A nanobody against Acinetobacter baumannii AB57_1909

The starting design is a nanobody that rests all three CDR loops on a largely helical, acidic face of its target, the nucleoid-associated protein AB57_1909 from Acinetobacter baumannii.

Target: MNINMLMQQAQRMQKDMESNIKKAKEELAQTEVHAEAGGGLVKVTMTGRYIVKRIEINPELLQDEPDMIEDLIAAAVNDAVRQAEVVSEEKMQKANSGMGLPPGLAGMF

Starting design: QLQLVESGGGLVQAGGSMRLSCAASRNTRTMIIGWHRQAPGKQRELVAKIVGKVPMYADSVKGRFTISRDNTKNTVYLQMNSLKVEDTAVYYCAAEDFRRRDYYWGQGTQVTVSS

In silico complex, binder last:
């Protein structure tokens, strides 16, 4: 195996990894997580790229004091972020796991 | 730290009523307070909870049980009416601090409903 073949293989692997990551990010943008707080009185829909799509508040909660409502919204959003982090890590780990290194290439990275 | 102390349990005949109290060691205004129960050989299950001013109930107790909160006494009540033998369980008070993701449990109080 000559050095030119090793360099070409390393460049191909880097390009494949960049493509897999881009595809994972595009899939995450279309992935939704659904979080709740207060037994469902506040519901949040968020993408795998951390965009809040919707916050739903049960009308009964609107009779509570503002700080209670605000705290539940924050709790639901934070739970959505945690769920999105899990999905994102799984997608990114899967995007990286298909990469094989031929024998002898490990030292070049 | 938050401590929760239940009281009011005991023996009651089917069809009777009983009120449980859960006294908290500090203000719980921003917490979710609820009652869970565990019958012998069964998993602990949610009975009722109160989120701010909004009560929520398990289907098995709707219409029979009422949860209420007195923030001036740091106390939550569970009024249990039309009691059935299957309501026999240890009843636990629980609090969720949703800002900190902390959960607190009381020691439990036995409720026994005799036929």

Residues are numbered sequentially along each chain, without an antibody scheme. The binder's CDR2 lies against target Leu41 and its neighbours, CDR3 covers the helix from Met68 to Ala75, and CDR1 reaches Glu65 and Asp67. Every structure and effect on binding here is a computed guess, presumably a sensible one, and nothing has been measured. Each mutant is ranked against the template, the best design so far.

Q: Binder Val54 in CDR2 touches target Leu41 and Glu60, while Arg99 in CDR3 forms a salt bridge with target Asp71. What does V54I+R99L do?

A: The pair is predicted to strengthen binding, and this mutant becomes the template. Ile54 additionally reaches target Leu61, and Leu99 gives up the salt bridge to lie against Asp71, Ala74 and Ala75. Broader nonpolar contact probably helps, though neither mutation can be credited alone.

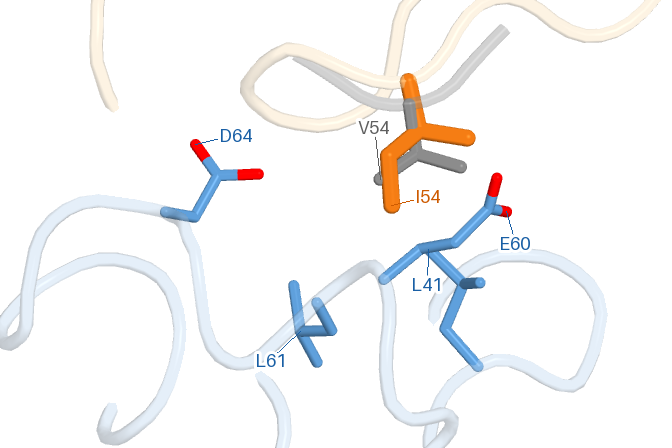
V54I beside target Leu41, Glu60, Leu61 and Asp64, with the old side chain gray, the new one orange and target residues blue. Here and below, any dashes link polar atoms that lie close in one sampled model; the text counts only contacts that most of the models share.

Q: Binder Met31 in CDR1 only grazes target Met68. How does M31W fare?

A: It is predicted to be tolerated, with no real change, so the template stays. Trp31 finds no lasting partner. Small contact gains in CDR2 may offset losses at binder Leu99.

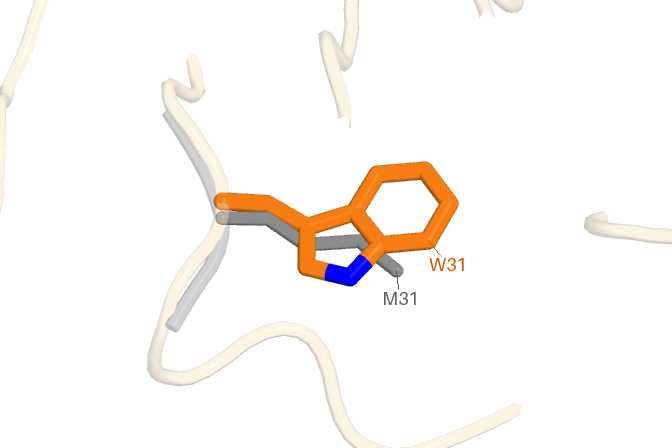
M31W, with no target residue near enough to draw.

Q: Binder Arg101 in CDR3 leans on target Arg82, another positive charge. What follows from R101G?

A: Binding is predicted to weaken, and Arg101 is kept. Glycine makes no steady contact, and binder Leu99 loses target Ala74. The arginine's packing may outweigh the repulsion, or its side chain may help shape the loop.

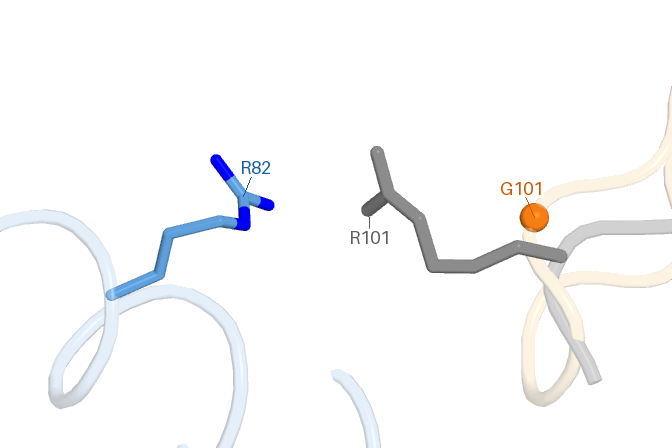
R101G beside target Arg82.

Q: Binder Val51 in CDR2 nestles among target Gly38, Leu41 and Leu72. What happens with V51F?

A: This is predicted to be severely damaging, and valine stays. The nanobody can no longer be placed reliably on the target, which suggests that the site lacks room for a ring.

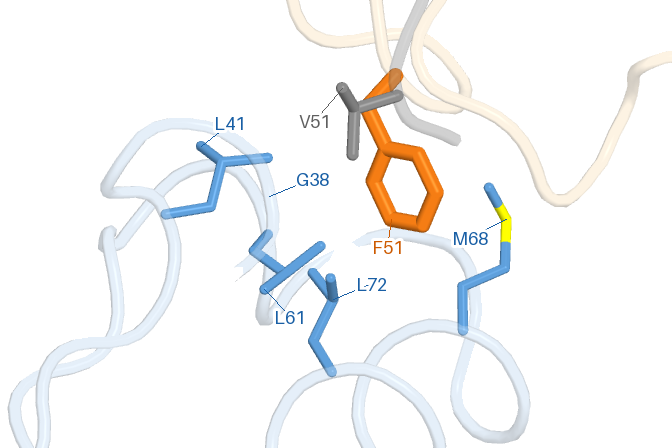
V51F among target Gly38, Leu41, Leu61, Met68 and Leu72.

Q: Near that valine, binder Met56 touches target Gly39 and Leu41. What about V51N+M56I?

A: The prediction is much weaker binding, and neither mutation is kept. No trustworthy arrangement of the complex emerges. A polar amide plausibly suits the leucines poorly, but branched Ile56 could also contribute.

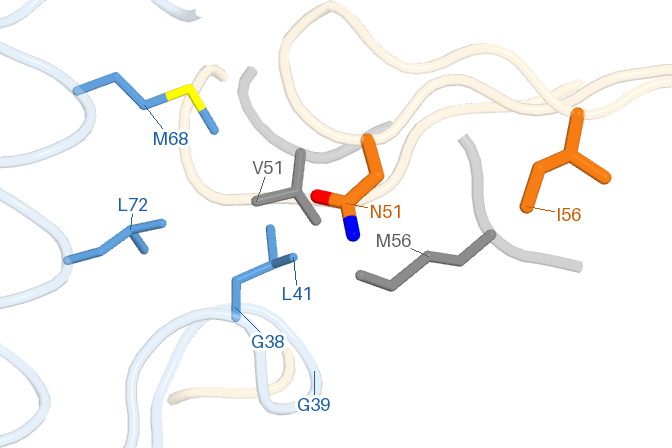
V51N+M56I with target Gly38, Gly39, Leu41, Met68 and Leu72.

Q: Binder Thr30 in CDR1 brushes target Asp67, Met68 and Asp71. What does T30K bring?

A: It is predicted to be advantageous and joins the template. Lys30 forms a salt bridge with target Asp71, the acid once paired with binder Arg99. Its length and positive charge probably turn a glancing contact into a useful one.

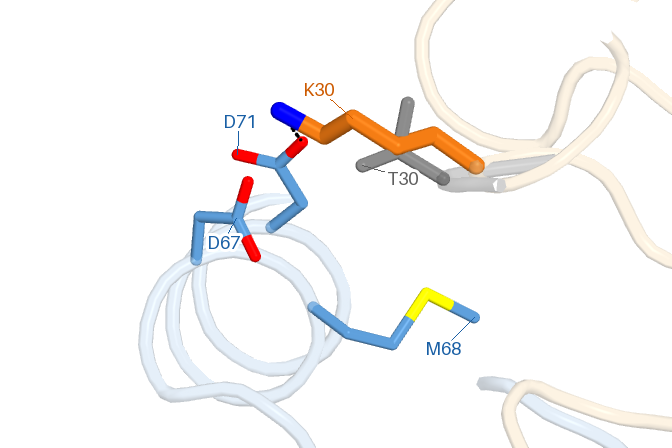
T30K with target Asp67, Met68 and Asp71.

Q: Binder Ile54 contacts target Leu41, Glu60 and Leu61, and binder Arg101 still meets target Arg82. How does I54T+R101P compare?

A: The mutant is predicted to weaken binding and is set aside. Thr54 hydrogen bonds to the Glu60 backbone but loses Leu61, while Pro101 has no steady partner. Elsewhere, CDR1 gains packing as binder Val51, Phe98 and Leu99 lose some. Either mutation could be responsible.

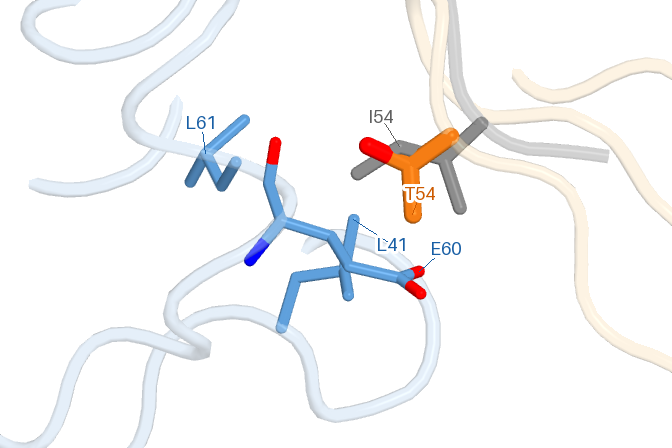
I54T with target Leu41, Glu60 and Leu61.

Q: Binder Phe98 in CDR3 covers target Met68, Asp71, Leu72 and Ala75, sharing Leu72 with binder Val51. What comes of V51I+F98W?

A: Together they are predicted to be highly damaging, so the template stands. The binder's position becomes uncertain. Both side chains remain hydrophobic but grow, so crowding is a reasonable guess, with the share of each unknown.

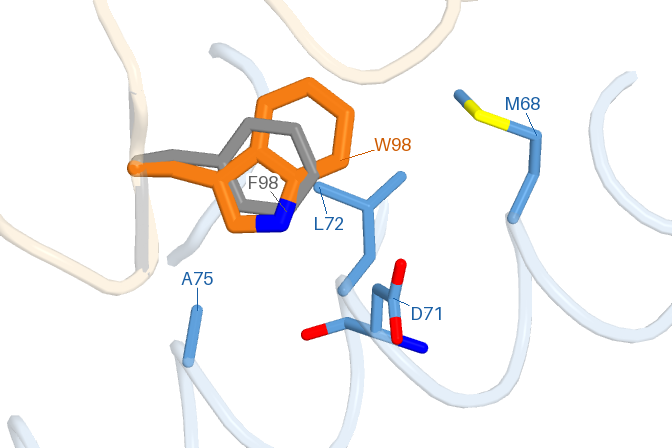
F98W with target Met68, Asp71, Leu72 and Ala75.

Q: In the template, binder Arg29 in CDR1 makes a salt bridge with target Asp67. What does R29H do?

A: Predicted binding weakens, and arginine remains. His29 merely skims target Met68, and binder Leu99 slips off Ala74. Histidine is shorter and mostly neutral, which likely explains the lost bridge.

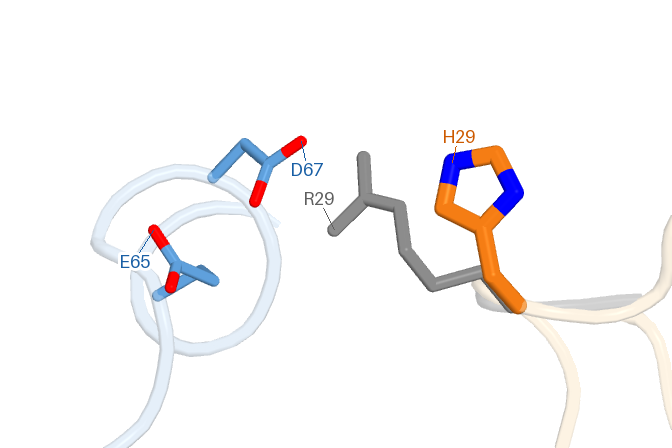
R29H with target Glu65 and Asp67.

Q: Binder Lys30 pairs with target Asp71, while Gly52 in CDR2 lightly touches target Asp64 and Met68. Where does K30N+G52R rank?

A: Far below the template, with binding predicted to weaken sharply, so both are dropped. There is no dependable complex to inspect. Asparagine cannot keep the salt bridge, and arginine may crowd CDR2.

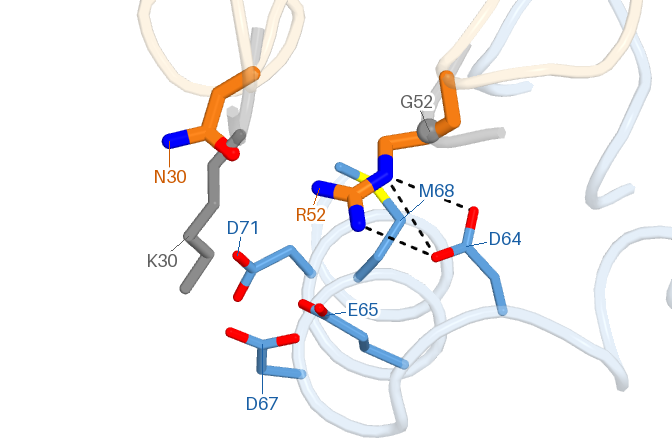
K30N+G52R with target Asp64, Glu65, Asp67, Met68 and Asp71.

Q: Suppose only that glycine beside target Asp64 and Met68 changes. What is the effect of G52K?

A: It is predicted to be very damaging, and glycine stays. Lys52 does gain a salt bridge with target Asp67 and hydrogen bonds to the Glu65 and Asp67 backbone. However, binder Val51 loses Leu72, and binder Lys53 loses its packing and backbone hydrogen bond with Asp64. The added side chain seems to unseat the loop.

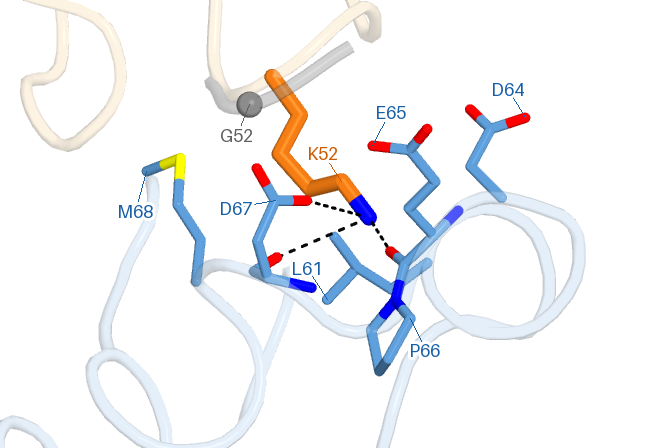
G52K with target Leu61, Asp64, Glu65, Pro66, Asp67 and Met68.

Q: Binder Arg29 pairs with target Asp67, and binder Val51 sits against Gly38, Leu41 and Leu72. How about R29N+V51F?

A: A large loss of binding is predicted, and the template is unchanged. The nanobody finds no convincing placement. V51F does this alone, so we learn little about Asn29.

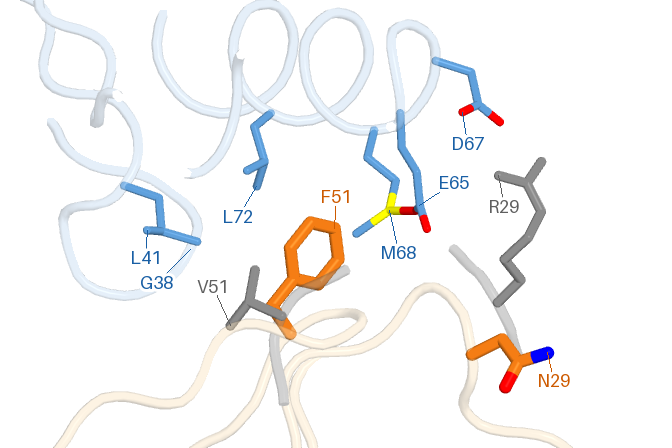
R29N+V51F with target Gly38, Leu41, Glu65, Asp67, Met68 and Leu72.

Q: Return to binder Gly52, at the edge of target Asp64 and Met68. What does G52R do by itself?

A: It is predicted to weaken binding greatly and is not kept. Arg52 forms salt bridges with target Asp64 and Glu65, yet binder Val51 loses Gly38 and Leu72, and the Lys53 backbone loses its bond to Asp64. As with lysine, new charge pairs apparently cannot repay a displaced loop.

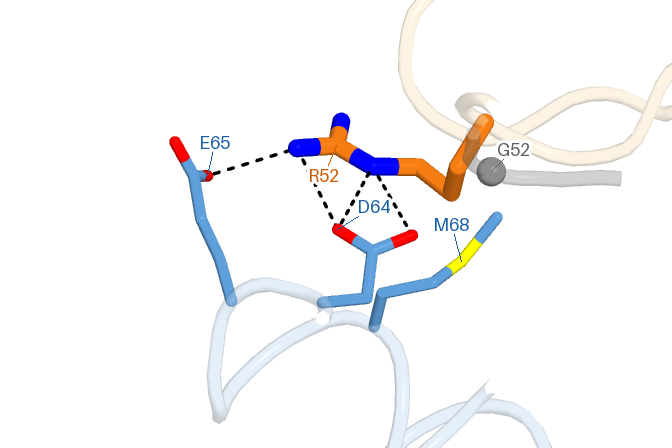
G52R with target Asp64, Glu65 and Met68.

Q: Binder Glu96 in CDR3 has no lasting contact with the target. What happens with E96D?

A: The mutation is predicted to be advantageous and is carried forward. Asp96 has no steady target partner either, so the contacts do not explain the gain.

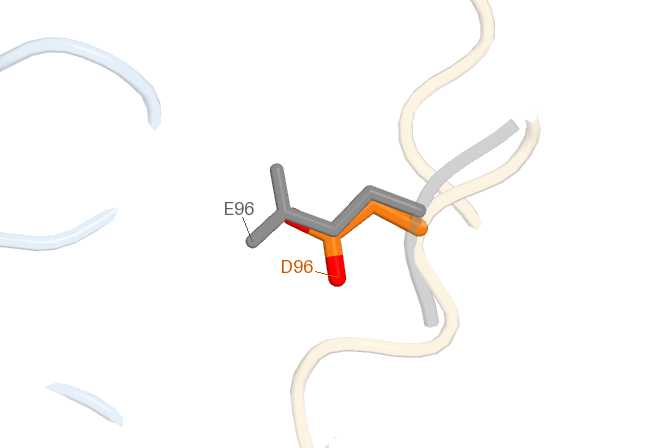
E96D, with no target residue near enough to draw.

The best design of the series is T30K+V54I+E96D+R99L. It is predicted to bind far better than the start, with moderate confidence in its modelled interface.

Final design: QLQLVESGGGLVQAGGSMRLSCAASRNTRKMIIGWHRQAPGKQRELVAKIVGKIPMYADSVKGRFTISRDNTKNTVYLQMNSLKVEDTAVYYCAADDFLRRDYYWGQGTQVTVSS

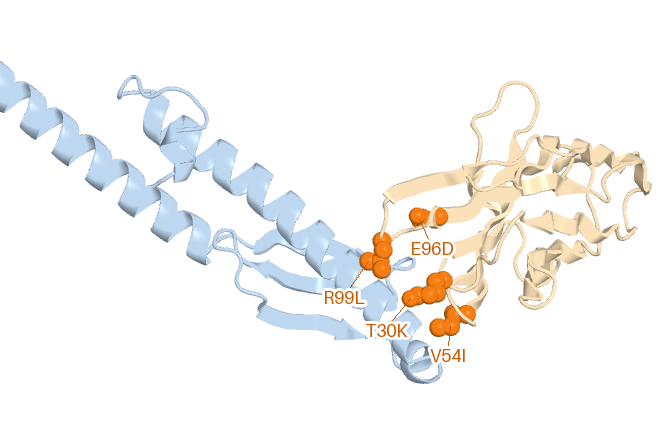
The whole final complex, with the target pale blue, the binder pale orange and side chains that differ from the start as orange spheres.

For this target, the predictions favor a closely fitted hydrophobic centre: binder Val51, Ile54 and Met56 around target Leu41, with binder Phe98 and Leu99 along the helix from Met68 to Ala75. Beside it they favor long positive side chains, binder Arg29 and Lys30, to meet target Asp67 and Asp71. They also prefer aspartate at binder position 96, and keeping Arg101 despite the neighbouring like charge.

They disfavor a ring at binder position 51, and the paired mutations that make it polar or enlarge it along with Phe98 also fare badly. Long charged side chains at position 52 are best avoided, since glycine there appears to keep Val51 seated and the Lys53 backbone bonded to target Asp64.